# Minibinder variants against a YdhG-like domain-containing protein

The target is a YdhG-like domain-containing protein from the Terrabacteria group.

Target sequence: MSTKQPAMSPSDQPVTEVLDRATGPRRAEADELLAMFGEVSGAPPVVWAGRIIGFGEYRYRYESGRTGLSPRLAFAPGSTKHTIYLPEHFAERWPDLLSQLGPHDASKVCLYLKRLTGVDRGVLRELLERTLAETPSTTS

Starting binder, the first reference: GIEELYQFLKENKDKLSEKELKEILRKFFKEEIKKFDKESFEHFYRDVVMLMKGLGFPDKVEDELKKEKDKYLEYLKNQ

Predicted complex (target, then binder):
């Protein structure tokens, strides 16, 4: 039996290596997101999956009784945009918040911010707080 | 499972054609969806999206993952 590290797990990769993927004006924006996510979650930043900065941990159950592990909040800085991971269908569930957020694109599970310019920080914090409410830690 | 998919994609990302990637994902979801109820599968889906983006796959991979998910859910509906 081979020993393997789960794909979705926290790692010891330096957070600064991931932050440095953001370039130009986005680098300072990545620092701002790091601080905001830390404040909202109360958790330290940890790298997941090589390019994602996660905060906190929660578990969900397979039908078999096994569990999956995921960060409670997560974002990935990049050279062209920031990616924020939110609950599936967030745009359909919270259209009022998205209408007030400022410039963005959205997929089923990702919020994309090309820049933080024009982004309402209070609305962004509210999206993160709602995400935490749906990803409670196992120690409730 | 997801661990084997991740390791395989990590080693082979730059060698795979789009057609080969689609077939790998189709086979993966066919096997994995049997292991979850609906709610748990939605969390698993997001984890797969996070892992592939962590490996540097383009944003459109999410559309491909959704297509394969929908194909298999339709298959189960007709069983």
């Amino acid at each position: 039996m081979s020993t393997k590290q789960p794909a979705m797990s926290p790692s010891d990769q330096p957070v600064t290596e991931v932050l440095d993927r953001a370039t130009g004006p986005r680098r300072a924006e990545a620092d701002e997101l790091l601080a905001m996510f830390g404040e909202v979650s109360g958790a330290p930043p940890v790298v997941w999956a090589g390019r994602i900065i996660g905060f906190g941990e929660y578990r969900y159950r397979y039908e078999s009784g096994r569990t999956g592990l995921s960060p409670r909040l997560a974002f990935a800085p990049g050279s062209t945009k920031h990616t924020i991971y939110l609950p599936e269908h967030f745009a359909e569930r919270w259209p009022d918040l998205l209408s007030q957020l400022g410039p963005h694109d959205a997929s089923k599970v990702c919020l994309y911010l090309k820049r933080l310019t024009g982004v309402d920080r209070g609305v962004l914090r509210e999206l993160l707080e709602r995400t935490l409410a749906e990803t409670p830690s196992t120690t409730s | 499972g997801i661990e084997e998919l991740y390791q395989f994609l990590k080693e082979n990302k730059d060698k795979l054609s789009e057609k080969e990637l689609k077939e790998i994902l189709r086979k993966f979801f066919k096997e994995e969806i049997k292991k979850f109820d609906k709610e748990s599968f939605e969390h698993f889906y997001r984890d797969v999206v996070m892992l592939m983006k962590g490996l540097g796959f383009p944003d459109k991979v999410e559309d491909e993952l959704k297509k394969e998910k929908d194909k298999y859910l339709e298959y189960l509906k007709n069983q």

All structures and binding outcomes here are computed rather than measured.

## E42K

E42K, in binder helix 3, is predicted to strengthen binding. Both side chains lie against target E88, but the glutamate brings a negative charge close to it, and relief of that repulsion probably explains the gain. This mutant becomes the reference.

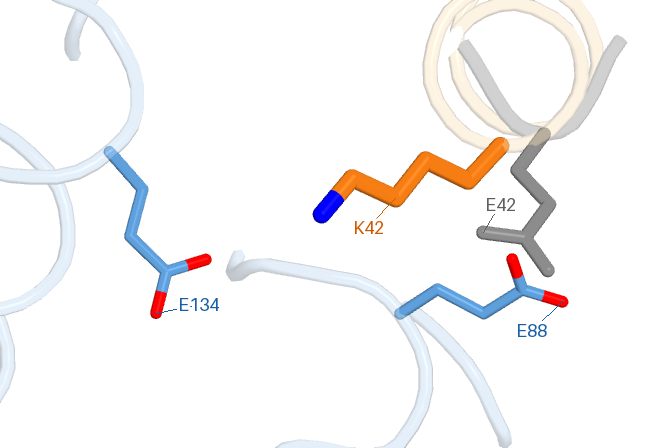
E42K, with the old side chain in gray, the new one in orange, and target E88 and E134 in blue. In every panel, a dashed line is a polar contact in that particular model; the text goes by what most predictions agree on, which may be fewer bonds.

## H43D

The helix 3 change H43D is computed to be unfavorable and is not kept. Like histidine, aspartate hydrogen-bonds to target Y58 and rests against Y58 and Y60, so the contacts do not explain the result.

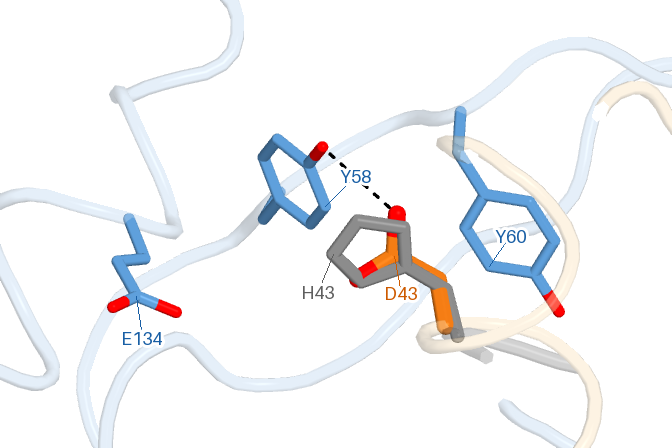
H43D beside target Y58, Y60 and E134.

## R46S

R46S, also in helix 3, underperforms in silico, and arginine stays. The arginine hydrogen-bonds to the backbone of target P71 and lies against V109, whereas serine only grazes V109, presumably being too short to reach further. A backbone hydrogen bond between binder K35 and target E63 also disappears.

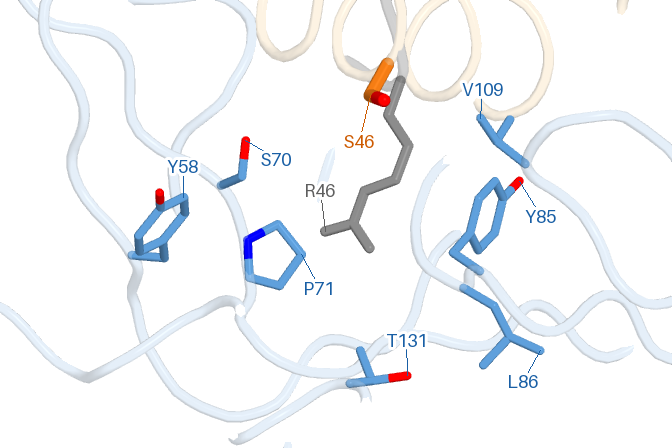
R46S with target residues including S70, P71, Y85 and V109.

## G54A

With G54A in helix 3, the binder is predicted to bind much more tightly. Glycine's backbone hydrogen bond to target R51 gives way to light contacts with A49, R51 and I52. Elsewhere, binder E3 and R46 gain hydrogen bonds to the target's M8 backbone and S70, respectively. The added methyl may fill a small gap while stabilizing the helix. G54A joins E42K in the reference.

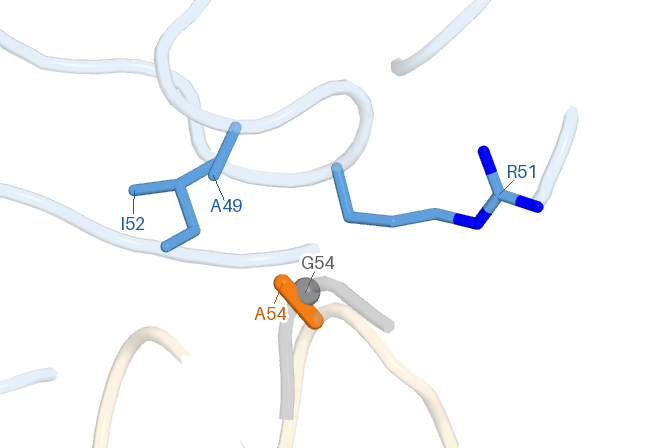
G54A next to target A49, R51 and I52.

## K53V

K53V, in helix 3, is predicted to weaken binding and is set aside. Lysine extends along target Y85, C110 and Y112 and hydrogen-bonds to Y112, while valine only brushes R51 and Y85. A short, branched side chain seems unable to span this surface.

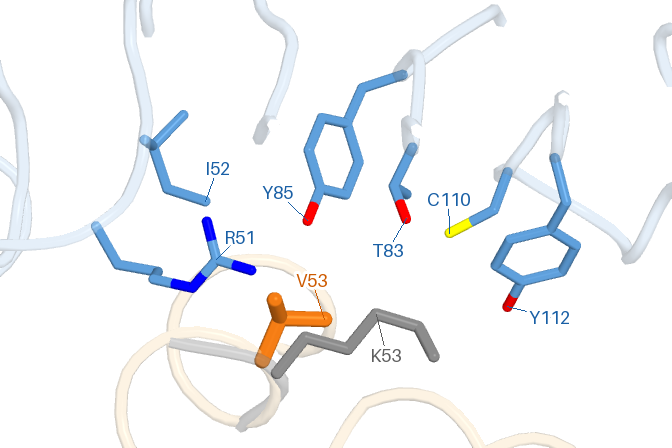
K53V with target residues including R51, Y85, C110 and Y112.

## L51Y

The helix 3 mutant L51Y underperforms by a wide margin in silico, so leucine remains. Leucine sits against target A7 and M8, and tyrosine against M8 and A49. Packing is also lost between binder D47 and target M8, and between binder K53 and target Y112, suggesting that the larger ring disturbs its neighbors' fit.

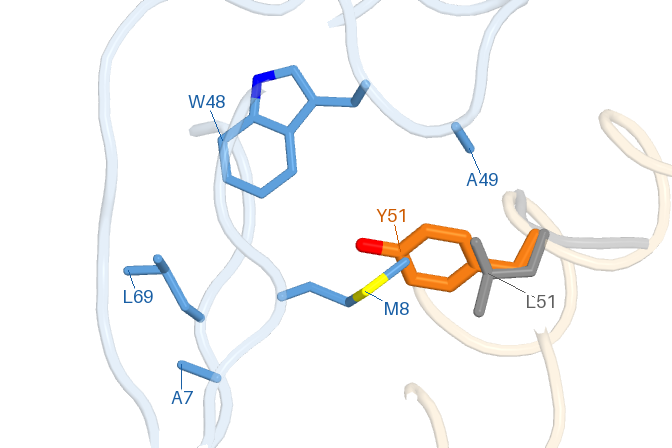
L51Y among target A7, M8, W48, A49 and L69.

## P58L

In helix 4, P58L is computed to be favorable. Proline has no persistent target contact, while leucine lightly touches target C110 and Y112. Other contacts shift: binder R46 gains packing against target Y85, and binder S40 loses its hydrogen bond to the target's R61 backbone. The benefit could come from added hydrophobic contact or from a more regular helix without proline. P58L is carried forward.

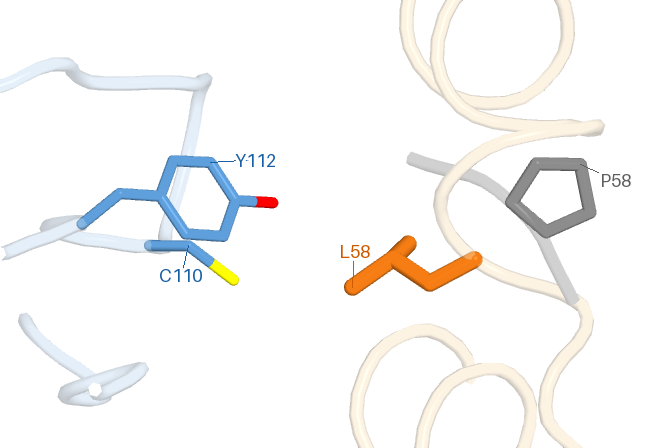
P58L near target C110 and Y112.

## E11K and F36Y

Together, E11K in helix 1 and F36Y in the loop after helix 2 outperform the reference in silico. Neither residue at position 11 engages the target consistently, and either ring at 36 rests on target Y62. Nearby, binder K35 gains contact with target E63, and binder D37 no longer holds its negative charge close to that glutamate. These shifts may help, but neither change can be credited alone. Both enter the reference.

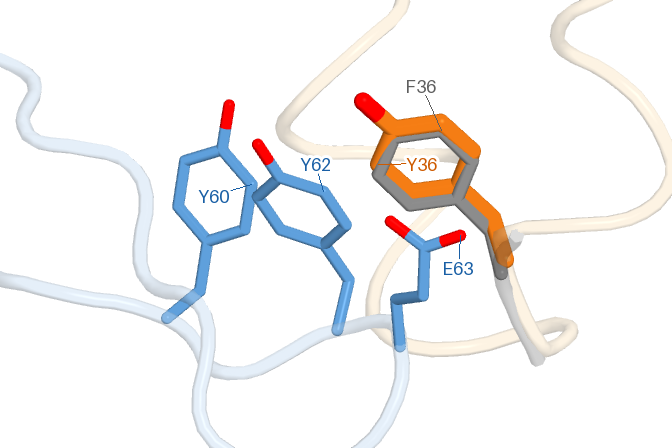
F36Y with target Y60, Y62 and E63.

## V49Y

The V49Y mutant, altered in helix 3, is predicted to bind more weakly and is dropped. Tyrosine preserves valine's contact with target V109 and adds C110. However, binder K53 loses packing against target I52, as does binder E62 against target S107, so the extra bulk may displace surrounding side chains.

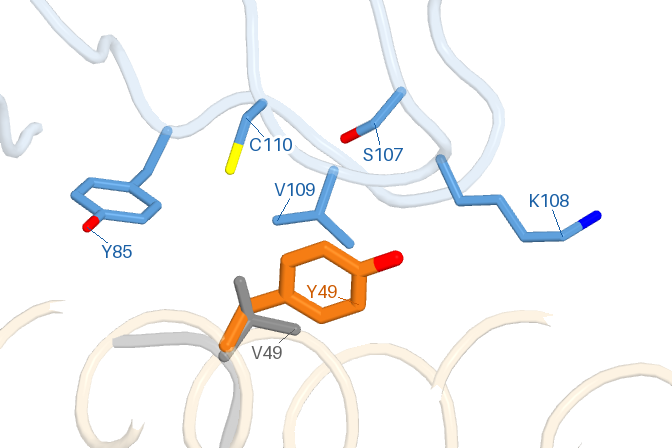
V49Y among target Y85, S107, K108, V109 and C110.

## F44Y and K53E

Combining F44Y and K53E in helix 3 is computed to be unfavorable, and neither is retained. The tyrosine keeps phenylalanine's contact with target Y60 and adds Y62. The glutamate replaces lysine's potential repulsion from target R51 with a salt bridge, though it loses contact with A76. These mostly attractive contacts do not account for the outcome, which cannot be assigned to either change.

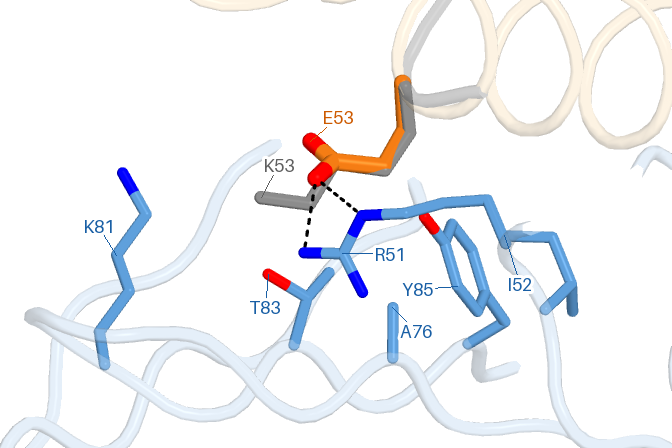
K53E with target residues including R51, I52 and A76.

## V49K and E62D

V49K in helix 3, paired with E62D in helix 4, is predicted to weaken binding sharply, leaving the reference unchanged. Binder V49 ordinarily contacts target V109, and binder E62 hydrogen-bonds to target S107 and Y112. The mutant cannot be placed reliably on the target. A charge at a hydrophobic contact and a shortened acidic side chain could both contribute.

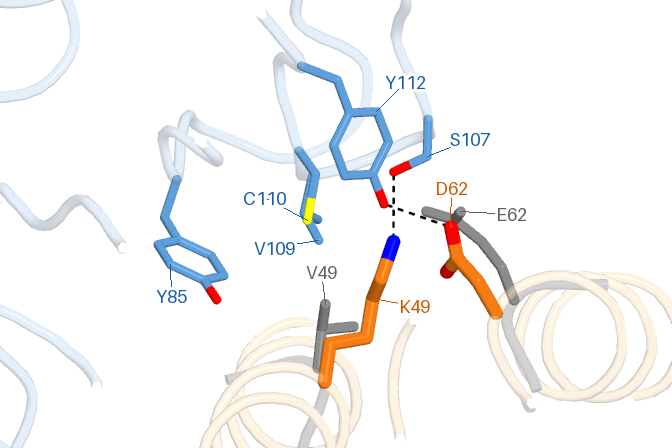
V49K and E62D with target Y85, S107, V109, C110 and Y112.

## K35M and E62D

A mutant carrying K35M in helix 2 and E62D in helix 4 underperforms in silico and is not adopted. Methionine preserves the backbone hydrogen bond to target E63 but loses lysine's packing there. Aspartate still hydrogen-bonds to target Y112, yet gives up the bond to S107 and the packing against both. Its shorter reach is a plausible cost, although E62D is not tested alone.

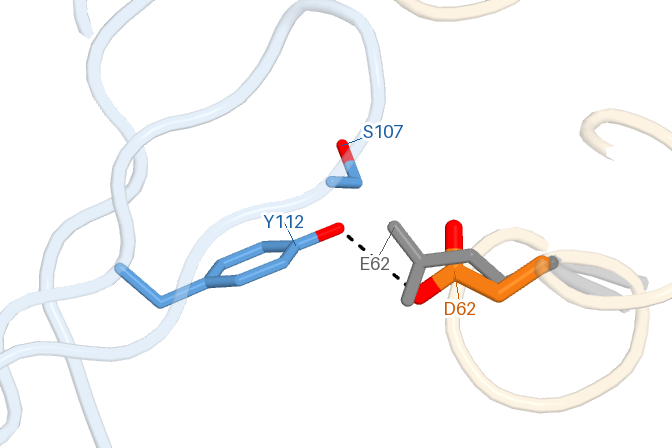
E62D beside target S107 and Y112.

## K53S and A54W

The adjacent helix 3 changes K53S and A54W are computed to be highly unfavorable, and both are discarded. In the reference, binder K53 lies against target R51, I52 and A76, and binder A54 against target A49 and R51. No dependable bound arrangement emerges for the mutant. Tryptophan may overfill the alanine's space, while serine may forfeit the lysine's packing.

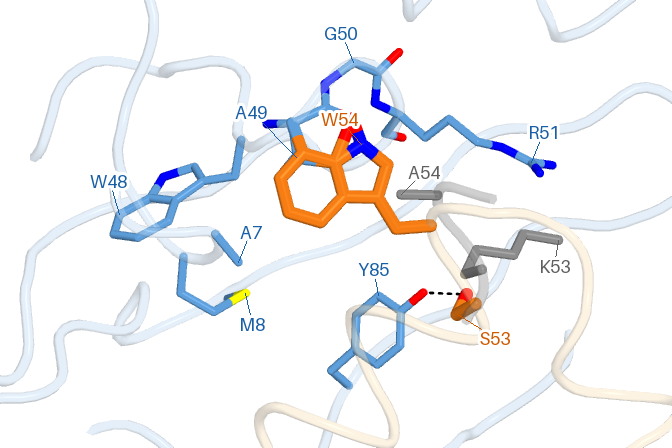
K53S and A54W with target residues including A49, R51 and Y85.

## H43D on the updated reference

Applied to the current reference, H43D is predicted to weaken binding greatly, so histidine stays in helix 3. It still hydrogen-bonds to target Y58 and contacts Y58 and Y60, but the mutant's placement is now uncertain. Both results at this position suggest that a small, charged carboxylate suits these tyrosines less well than a ring.

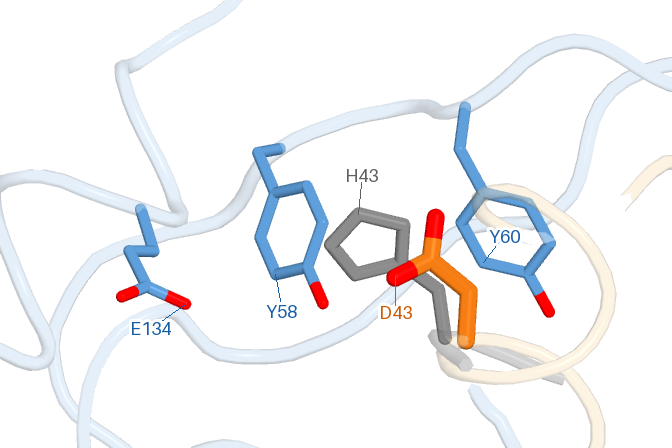
H43D laid onto the earlier design's pose, with target Y58, Y60 and E134.

## K42M

With K42M in helix 3, the binder is predicted to bind more weakly, and the change is not kept. Methionine maintains contact with target E88 but lacks the salt bridge that lysine makes to target E134 in this reference. Binder R46 also loses its hydrogen bond to target S70. A nonpolar side chain may be poorly suited to this acidic patch.

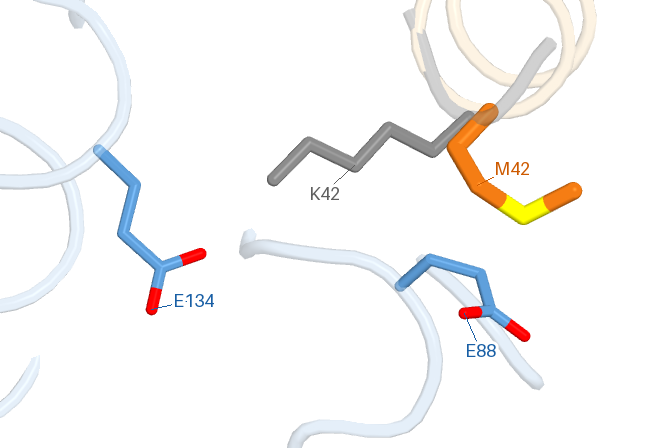
K42M with target E88 and E134.

## K42Q

K42Q, at the same position, is computed to be roughly neutral, and the reference keeps lysine. Glutamine also contacts target E88 without a salt bridge to E134, so that bridge appears dispensable. Taken together, the variants suggest that position 42 needs polarity without negative charge.

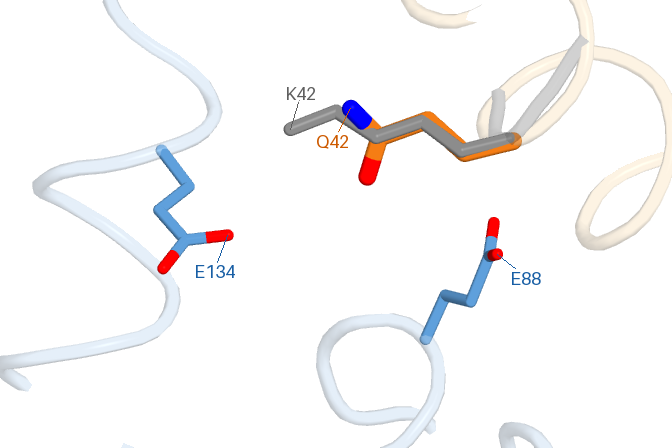
K42Q with target E88 and E134.

## A54R

In helix 3, A54R underperforms severely in silico and is set aside. Alanine fits against target A49 and R51, whereas the arginine mutant has no reliably modelled binding position. Crowding is a likely cause, consistent with the tryptophan-containing mutant, and repulsion from target R51 may add to it.

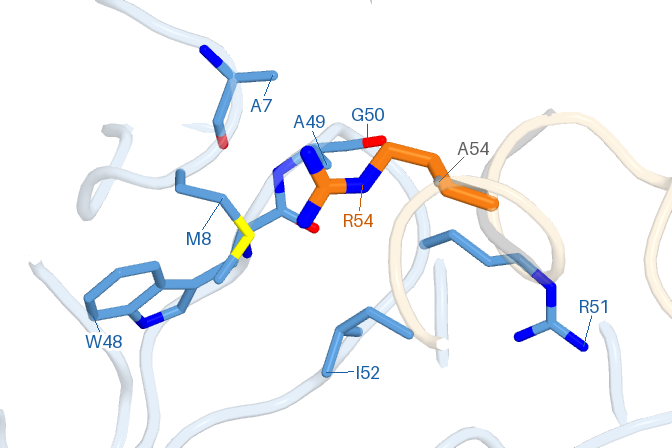
A54R laid onto the earlier design's pose, with target residues including A49, R51 and I52.

## M50V

The helix 3 mutant M50V is predicted to bind far more weakly, so methionine remains. It nestles against target I52, P71 and Y85, while valine keeps I52 and Y85 but trades P71 for M8. Binder F44 loses contact with target Y60, and binder R46 its hydrogen bond to target S70. Methionine's length and flexibility probably help seat the whole helix.

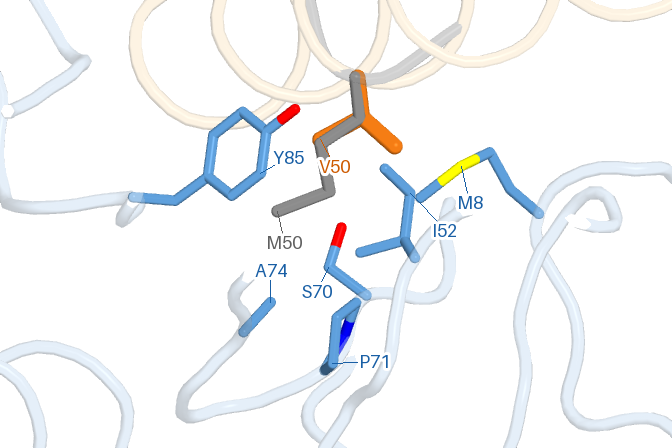
M50V among target M8, I52, S70, P71, A74 and Y85.

## E11K, F36Y, E42K, G54A and P58L combined

The best design in the series carries these five changes. It is predicted to bind much more tightly than the starting binder, and its interface is modelled with confidence.

Final sequence: GIEELYQFLKKNKDKLSEKELKEILRKFFKEEIKKYDKESFKHFYRDVVMLMKALGFLDKVEDELKKEKDKYLEYLKNQ

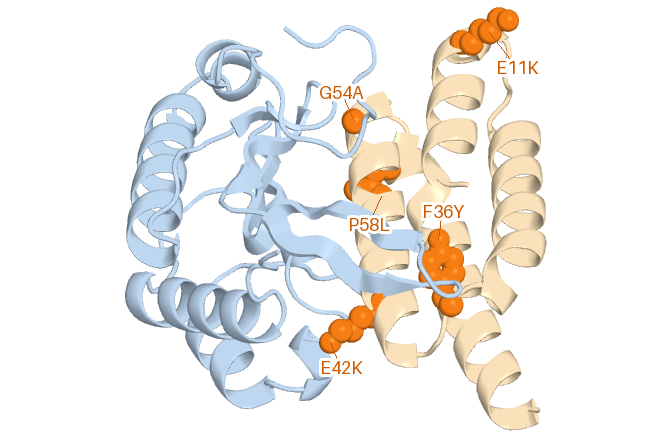
The final complex, with the target in pale blue, the binder in pale orange and side chains that differ from the start as orange spheres.

## What the predictions favor

The predictions favor an interface carried by binder helix 3. Its hydrophobic center uses a long, flexible M50 against target I52, P71 and Y85, a compact V49 against target V109, and an aliphatic L51 against target M8. Alanine suits position 54, apparently filling a space with little room for more.

Around this center, the preferred binder has a histidine ring at 43 for target Y58 and Y60, a far-reaching arginine at 46 for target S70 and P71, and lysine at 53. Position 42 takes lysine or glutamine beside target E88. Binder D47 hydrogen-bonds to target Y60 and S70, although no mutant tests it. In helix 4, leucine is preferred to proline at 58, and glutamate at 62 reaches both target S107 and Y112. Binder K11 and Y36 are supported only as a pair.

The predictions argue against acidic residues at binder positions 42 and 43, methionine at 42, short side chains at 46, 50 and 53, tyrosine at 49 or 51, and large residues at 54. Against this target, an added contact or salt bridge does not by itself ensure tighter predicted binding.